# A nanobody on the loop and helices of a YdhG-like protein

The surface this nanobody covers is an exposed loop and the helices beside it, on a YdhG-like domain-containing protein from Arthrobacter.

The target sequence: MADTIDEYIGALDEGLKEAAAKARRVIDAGLPEAESRMWHGHPVWFLDGEPVALLKAYSKYVTFGLWKGQQIKDPSGKLEAGSRRMASVKLASEQYVDEQLFADWLRQARELEQES

The starting nanobody: QVQLVESGGGSVQAGGSLRLSCAASGQTDKIELMGWFRQAPGKEREGVAALLVNSKYVYYADSVKGRFTVSLDNAKNTVYLQMNSLKPEDTALYYCAAYGSGDRVIENSGNDRYWGQGTQVTVSA

Predicted structure:
């Protein structure tokens, strides 16, 4: 069982491991004040105790999710709406991690937390 | 509350250029993002290029980087898409899009989104 984010990512199959590791680095950089930890069996980033971002691996992709993702202005159209206010993108490989686009999503997510 | 009017579409041969324009009118002071999406037959709509009005961030889809340039004339609330080195796979209906801050009291999608009617771009081999 993975107790840390490093262990969680390290246990993934090679292509998904690279995708998750790259996404983790982008999220860490985009939410520098966030506390990150394992929560409900996968990595979650918290700002002031509120969940903001997640990574969750499945058999064929890693999901990068944002709790307030439906409030993000997404010029790419890649964010898919989920339940409540969430939105996410599926990362089938490292090439799906668009660092500049994701950094902008995370900037908006951080600003939404500061405004609420 | 915001109207978007596109122009500049048409037919060109591969390697050619087109310049699309999109003028915004109405309550334009709330616009935070302007840009371009496209939809080819049988495909989902995808983002092409966009600007966040109060930011230096400019988005380009990987398939158009180095060939397309998005720009904004703030005084005219007009966004442009300069499309160079056009390829047949650029053939699509191109939509201007604008996103503004939501001001609804009740929880919903959160963003005001405005779309133009679309302008066809056709690139012949």
């Amino acid at each position: 069982m993975a107790d840390t984010i490093d262990e969680y990512i390290g246990a993934l199959d090679e292509g998904l491991k690279e995708a998750a590791a790259k996404a983790r680095r982008v999220i860490d950089a985009g939410l520098p004040e966030a506390e990150s930890r394992m929560w409900h069996g996968h990595p979650v980033w918290f700002l002031d105790g509120e969940p903001v971002a997640l990574l969750k691996a499945y058999s064929k992709y890693v999901t990068f999710g944002l709790w307030k993702g439906q409030q993000i202005k997404d010029p790419s159209g890649k964010l898919e709406a989920g339940s409540r206010r969430m939105a996410s993108v599926k990362l089938a490989s490292e090439q799906y991690v668009d660092e500049q686009l994701f950094a902008d999503w995370l900037r908006q997510a951080r600003e939404l937390e500061q405004e609420s | 509350q915001v109207q978007l009017v596109e122009s500049g579409g048409g037919s060109v041969q591969a390697g050619g250029s087109l310049r699309l324009s999109c003028a915004a009118s109405g309550q334009t002071d709330k616009i935070e993002l302007m840009g371009w999406f496209r939809q080819a037959p049988g495909k989902e709509r995808e983002g092409v290029a966009a600007l966040l009005v109060n930011s230096k961030y400019v988005y380009y889809a990987d398939s158009v980087k180095g060939r397309f340039t998005v720009s904004l004339d703030n005084a005219k609330n007009t966004v442009y898409l300069q499309m160079n080195s056009l390829k047949p796979e650029d053939t699509a209906l191109y939509y201007c899009a604008a996103y503004g801050s939501g001001d609804r009291v009740i929880e919903n999608s959160g963003n005001d989104r405005y779309w133009g009617q679309g302008t066809q771009v056709t690139v012949s081999a």

Numbering runs sequentially along each chain rather than by an antibody scheme. Every structure and outcome here is computed, and nothing is measured in a lab. Each mutant is compared with the parent, the best design up to that point, and substitutions are always in the binder.

## The binder's tyrosines

Is Tyr59Ser/Glu107Trp predicted to weaken binding? Tyr59 in CDR2 rests against target Pro75, Ser76 and Leu101, while Glu107 in CDR3 makes no lasting contact.

Yes, sharply, and no reliable pose emerges. Serine probably cannot span the loop and helix as the ring does, though the new tryptophan may share the blame.

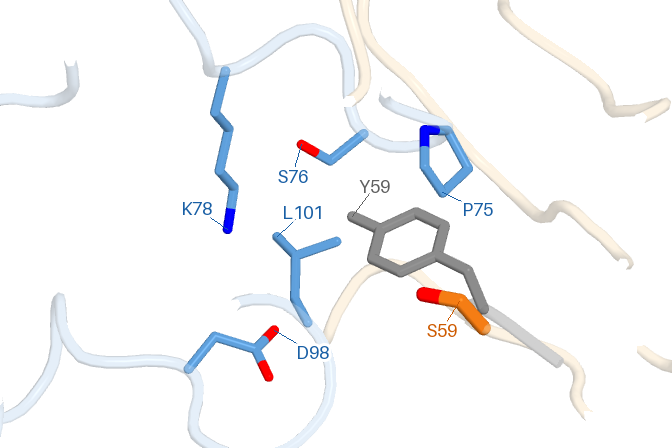
Tyr59Ser near target Pro75, Ser76 and Leu101, with the old side chain in gray, the new one in orange and target residues in blue. These views use one predicted model apiece and draw its polar contacts as dashes; only those that persist from model to model count as bonds in the text.

Does Tyr57Asn/Tyr99His/Asn111Ser have better predicted affinity than the parent? Tyr57 in CDR2 lies on target Gln100, Leu101 and Asp104. In CDR3, Tyr99 leans on target Lys73 and Asn111 grazes target Gln70.

No, far poorer, with no convincing complex. Asparagine offers the helix much less surface than a ring, a plausible cause among three simultaneous changes.

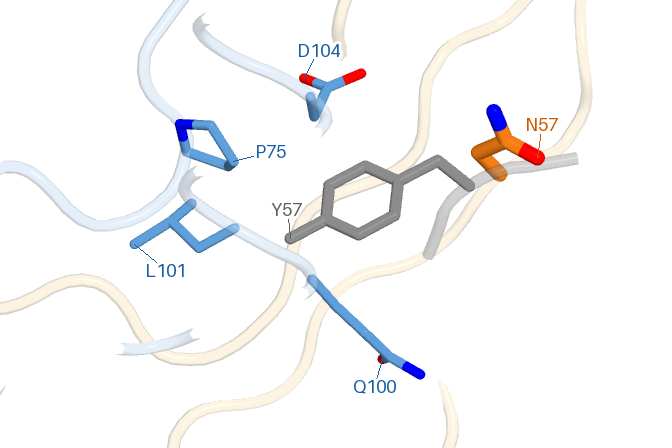
Tyr57Asn beside target Gln100, Leu101 and Asp104.

Would Leu52Lys/Tyr99His be expected to bind better or worse than the parent? Leu52 in CDR2 brushes target Asp104, Arg107 and Gln108, and Tyr99 meets target Lys73.

Much worse, and the binder's placement becomes uncertain. Lysine may bring unwelcome positive charge near target Arg107, but His99 appears in both this mutant and the previous one and is also suspect.

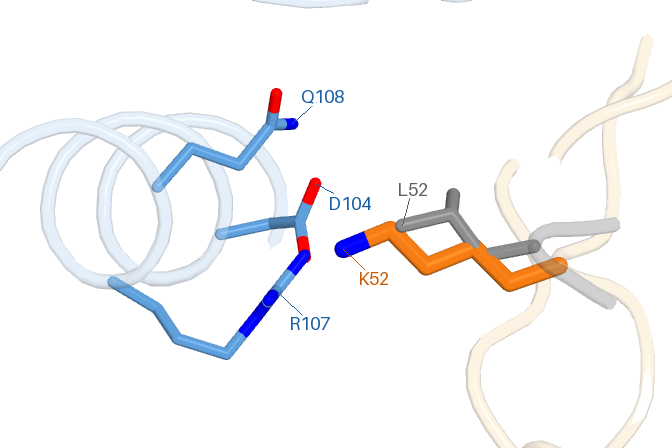
Leu52Lys with target Asp104, Arg107 and Gln108.

## CDR3 and the rim of the site

Would Gly100Ser/Ile106Leu be a step backward in the model? Both positions are in CDR3, where Gly100 just reaches target Lys73 and Ile106 has no regular partner.

No, it is a step forward, and this mutant becomes the parent. Ser100 still only skims target Lys73, and Leu106 lightly touches target Gln70. Such faint contacts explain little; the loop may simply favor a more suitable shape.

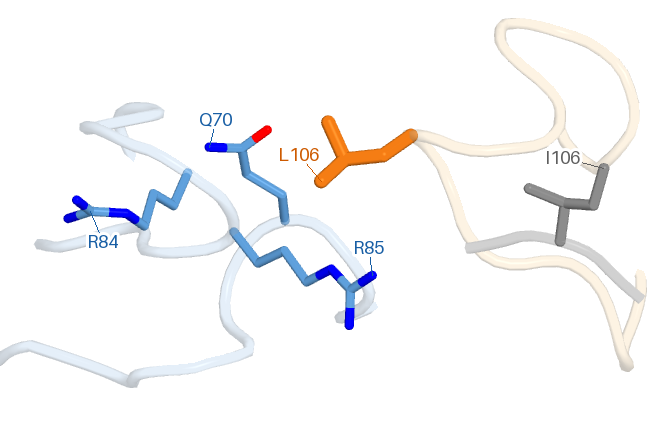
Ile106Leu near target Gln70, Arg84 and Arg85.

Does Tyr57Phe/Arg104Val weaken or strengthen modelled binding? Tyr57 covers target Gln100, Leu101 and Asp104, whereas Arg104 in CDR3 has no consistent hold on the target.

It weakens it greatly, leaving no trustworthy pose. The pair removes a hydroxyl and a positive charge but keeps the ring, and the contacts do not reveal which loss matters.

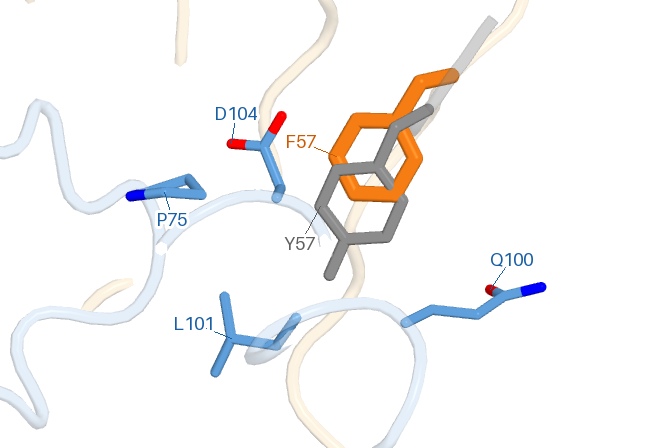
Tyr57Phe against target Pro75, Gln100, Leu101 and Asp104.

Is Leu33Trp/Arg104Phe bad news for predicted binding? Leu33 in CDR1 sits against target Pro75, and Arg104 has no stable partner.

Yes, predicted binding suffers badly, and no clear docking remains. Tryptophan's double ring may be too large beside the proline, although the phenylalanine could also disturb CDR3.

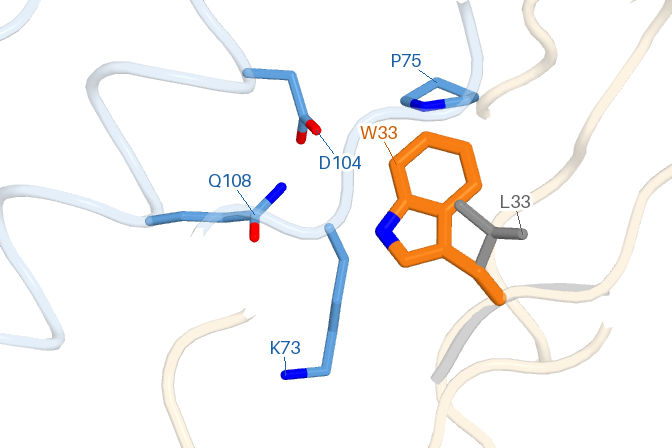
Leu33Trp beside target Lys73 and Pro75.

Does Val53Thr/Arg104Val weaken binding in the prediction? Neither Val53 in CDR2 nor Arg104 keeps up a contact with the target.

No, predicted binding strengthens, and both substitutions are carried forward. The new residues make no lasting contact either, so the gain is unexplained. Val104 is evidently acceptable in this company, despite its earlier showing alongside Phe57.

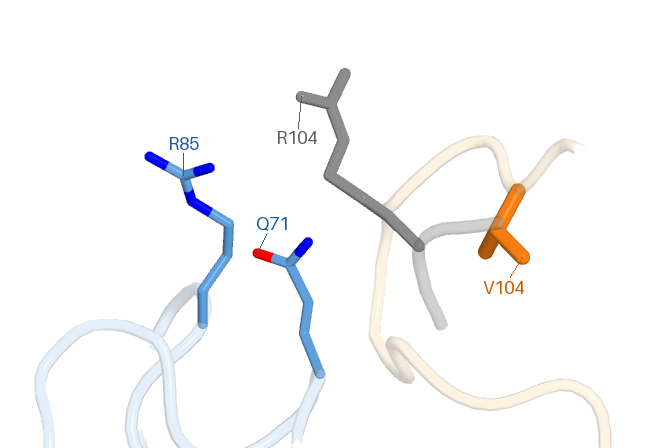
Arg104Val with target Gln71 and Arg85.

## The face over the target's loop and helix

Does Leu33Thr/Tyr59Phe improve on the parent's computed affinity? Leu33 presses on target Lys73 and Pro75, and Tyr59 on target Pro75, Ser76 and Leu101.

No, computed affinity is far poorer, and the pose is unreliable. Both substitutions alter the proline's surroundings: threonine may cover it too little, or the tyrosine hydroxyl may be missed at the polar loop.

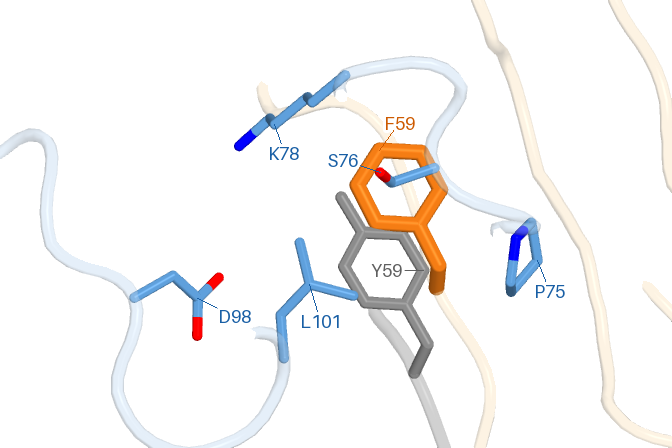
Tyr59Phe near target Pro75, Ser76, Lys78 and Leu101.

Should Tyr57Asp/Leu106Phe bind better or worse than the parent, by prediction? Tyr57 lies along target Gln100, Leu101 and Asp104 and hydrogen-bonds to the Leu101 backbone. Leu106 has no persistent contact in this parent.

Far worse, with no credible complex. Aspartate gives up the ring and puts negative charge near target Asp104, a likely penalty whatever Phe106 adds.

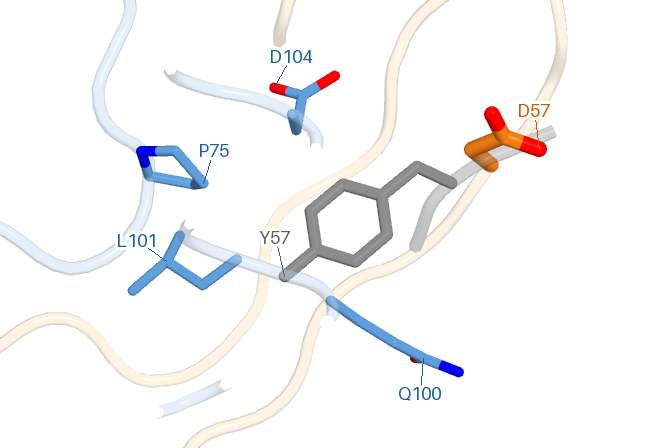
Tyr57Asp facing target Gln100, Leu101 and Asp104.

Is Tyr99Thr/Asn108Asp a predicted step backward? Tyr99 rests on target Lys73, while Asn108 in CDR3 has no regular contact.

Yes, a large one, and the binder finds no settled position. Branched threonine or the added charge might reshape CDR3, but the lost lysine contact is not established as the cause.

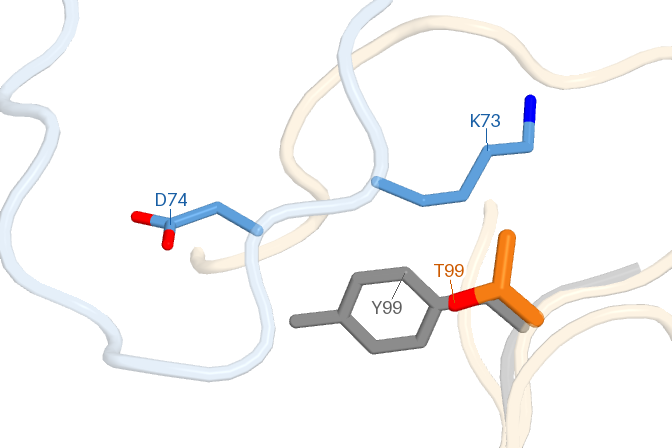
Tyr99Thr next to target Lys73 and Asp74.

Does Leu52Thr/Ser55Asn weaken or strengthen expected binding? In CDR2, Leu52 lightly meets target Pro75, Asp104, Arg107 and Gln108, and Ser55 grazes target Asp104.

It weakens it severely, and no dependable pose is found. Position 52 may need a sizeable nonpolar side chain even where contact is light, or asparagine may crowd the helix.

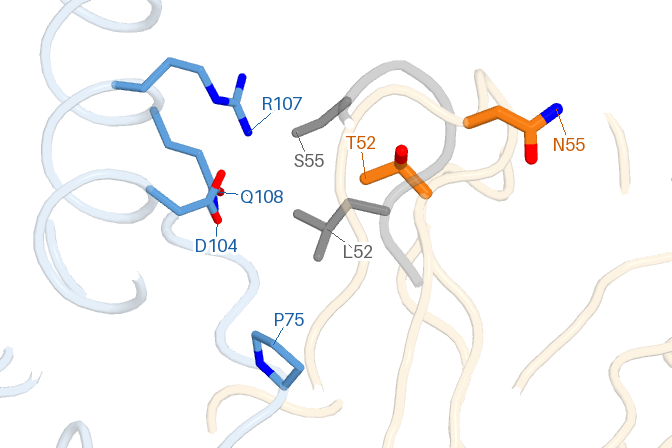
Leu52Thr/Ser55Asn with target Pro75, Asp104, Arg107 and Gln108.

Is Tyr57Phe/Tyr99Ser/Asp103Lys bad news for modelled binding? Tyr57 has its helix contacts and its hydrogen bond to the target Leu101 backbone, Tyr99 touches target Lys73, and Asp103 in CDR3 has no steady partner.

No, good news: modelled binding rises, and this is the new parent. The pose shifts. Phe57 keeps the helix packing and adds target Pro75, Ser99 has no lasting contact, and Lys103 hydrogen-bonds to the target Gln70 backbone.

Elsewhere, Leu52 now packs against target Lys73, Tyr59 hydrogen-bonds to target Lys78, and Gly102 pairs backbones with target Asp74. Leu33 leaves target Lys73, and framework residues Phe37 and Gly47 lose target Pro75 and Ser76, respectively. The new CDR3 grip may compensate, though no single substitution can be credited. Phe57's effect apparently depends on its setting.

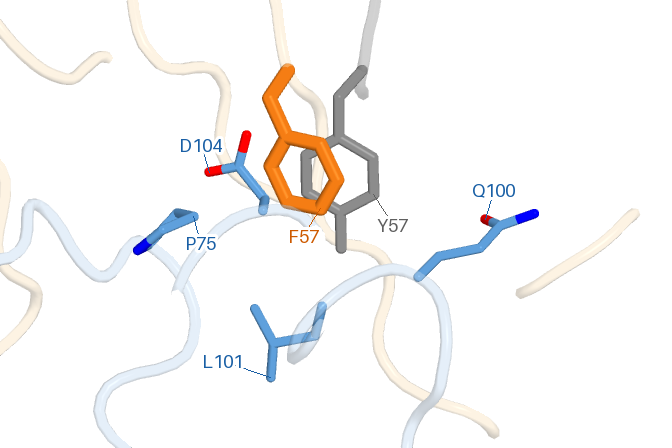
Tyr57Phe among target Pro75, Gln100, Leu101 and Asp104.

Is Leu33Asp/Tyr59Glu/Gly102Leu expected to weaken binding? Leu33 and Tyr59 both touch target Pro75. Tyr59 also meets target Ser76 and Leu101 and bonds to target Lys78, while Gly102 in CDR3 shares a backbone hydrogen bond with target Asp74.

Yes, drastically, with no believable pose. Two carboxylates probably suit the nonpolar proline poorly, and leucine may strain the CDR3 backbone.

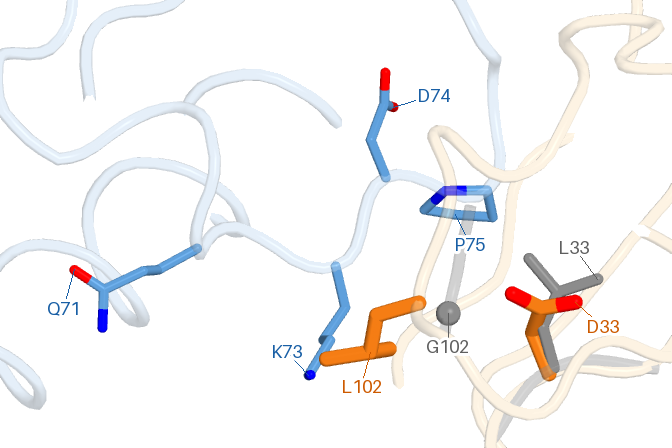
Gly102Leu and Leu33Asp around target Lys73, Asp74 and Pro75.

## CDR2 and CDR3 around the target's proline

Does Leu52Ile/Asp112Trp give better predicted affinity than the parent has? Leu52 lies against target Lys73 and Pro75, and Asp112 in CDR3 has no sustained contact.

Yes, and the pair is kept in the next parent. Ile52 holds the same partners, while Trp112 gains none. Ser55 now hydrogen-bonds to target Arg107, and Val105 packs against target Pro75 and Gly77. Phe57 loses the proline, and the Tyr59 and Gly102 hydrogen bonds disappear. The benefit seems indirect, perhaps a resettling of the loops.

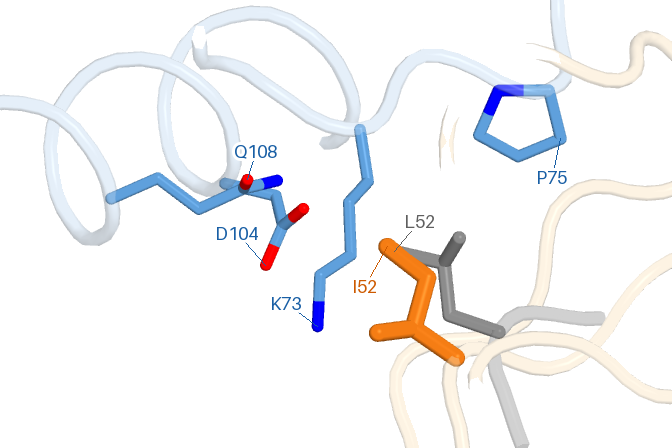
Leu52Ile beside target Lys73 and Pro75.

Would Leu33Tyr/Gly102Thr bind better or worse than the parent in the model? Leu33 contacts target Lys73 and Pro75, and Gly102 skims target Lys73 and Asp74.

Neither; it comes out about the same, so the parent stays. Tyr33 keeps both contacts and hydrogen-bonds to the target Asp74 backbone, and Thr102 rests on target Lys73. Ile52 loses target Pro75, which may cancel those gains.

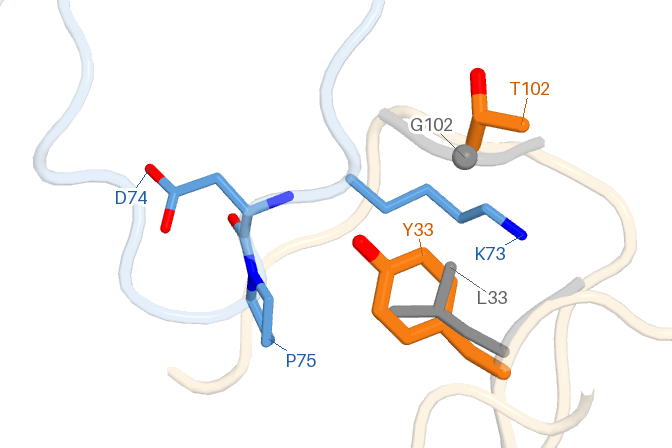
Leu33Tyr/Gly102Thr with target Lys73, Asp74 and Pro75.

Would Ile52Ala/Gly102Lys set predicted binding back? Ile52 covers target Lys73 and Pro75, and Gly102 only brushes target Lys73 and Asp74.

Yes, a long way, and the docking becomes doubtful. Alanine likely leaves a gap over the proline, while the new lysine could be repelled by target Lys73.

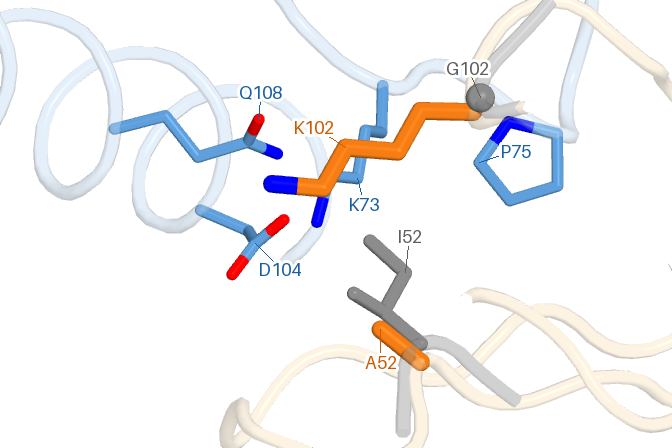
Gly102Lys and Ile52Ala near target Lys73 and Pro75.

Does Val104Ile/Leu106Gly weaken or strengthen computed binding? In CDR3, Val104 grazes target Asp74 and Pro75, and Leu106 makes a backbone-to-backbone hydrogen bond with that proline.

It weakens it greatly, and the pose moves. Ile104 packs against target Leu79, Gly106 just reaches target Ala81, and Phe57 regains target Pro75. Ser55 and Lys103 lose their hydrogen bonds, and Val105 leaves the proline. Glycine's flexibility may loosen CDR3, though isoleucine could also redirect it.

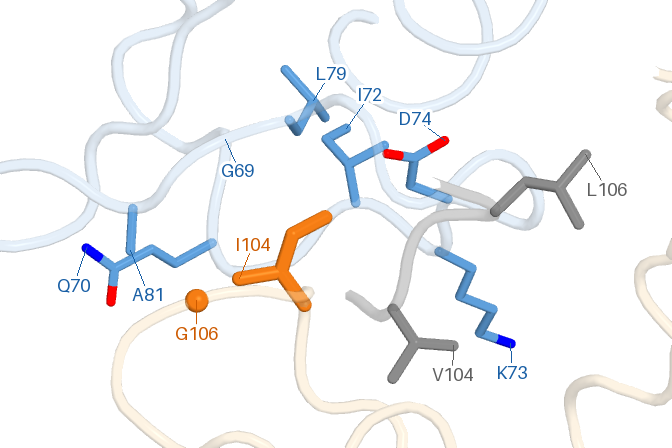
Val104Ile/Leu106Gly near target Asp74, Leu79 and Ala81.

Is Ile52Thr/Phe57Asn bad news for expected binding? Ile52 sits on target Lys73 and Pro75, and Phe57 on target Gln100, Leu101 and Asp104.

Yes, very bad, and no reliable complex results. Smaller polar side chains probably strip nonpolar cover from loop and helix together.

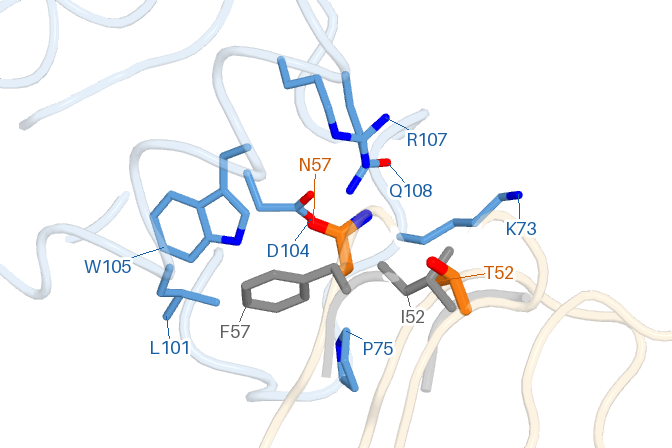
Ile52Thr/Phe57Asn with target Lys73, Pro75, Leu101 and Asp104.

## The whole interface

The best design overall is the Leu52Ile/Asp112Trp mutant, which also inherits Gly100Ser/Ile106Leu, Val53Thr/Arg104Val and Tyr57Phe/Tyr99Ser/Asp103Lys. It is predicted to bind far better than the starting nanobody, with a confidently modelled interface.

Its sequence: QVQLVESGGGSVQAGGSLRLSCAASGQTDKIELMGWFRQAPGKEREGVAALITNSKFVYYADSVKGRFTVSLDNAKNTVYLQMNSLKPEDTALYYCAASSSGKVVLENSGNWRYWGQGTQVTVSA

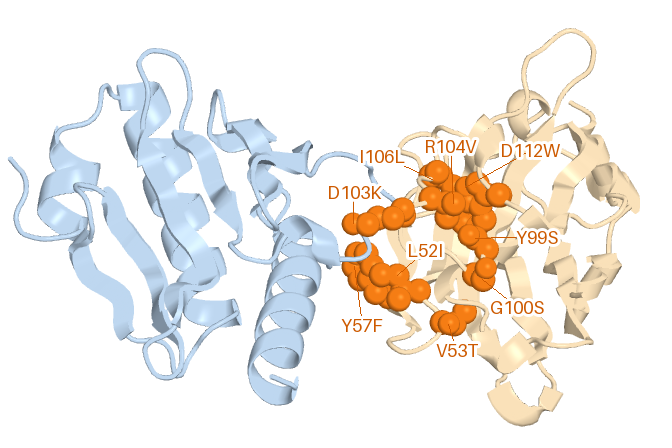
The final complex, with the target in pale blue, the binder in pale orange and side chains that differ from the start as orange spheres.

The predictions favor surrounding target Pro75 with nonpolar surface, supplied here by binder Leu33, Ala50, Ile52, Tyr59 and Val105. They favor leucine or tyrosine at binder position 33, isoleucine or leucine at 52, an aromatic ring at 57 over target Gln100, Leu101 and Asp104, and tyrosine at 59 bridging loop and helix.

Polar contacts complete the modelled grip. Binder Glu32 forms a salt bridge with target Lys73, Ser55 bonds to target Arg107, Lys103 to the target Gln70 backbone, and the Leu106 backbone to that of target Pro75.

Since substitutions always come in groups, the cautions are inferences. The predictions disfavor small polar or charged residues at binder positions 33, 52, 57 and 59, tryptophan at 33, alanine at 52, long side chains at 102, and Ile104 paired with Gly106.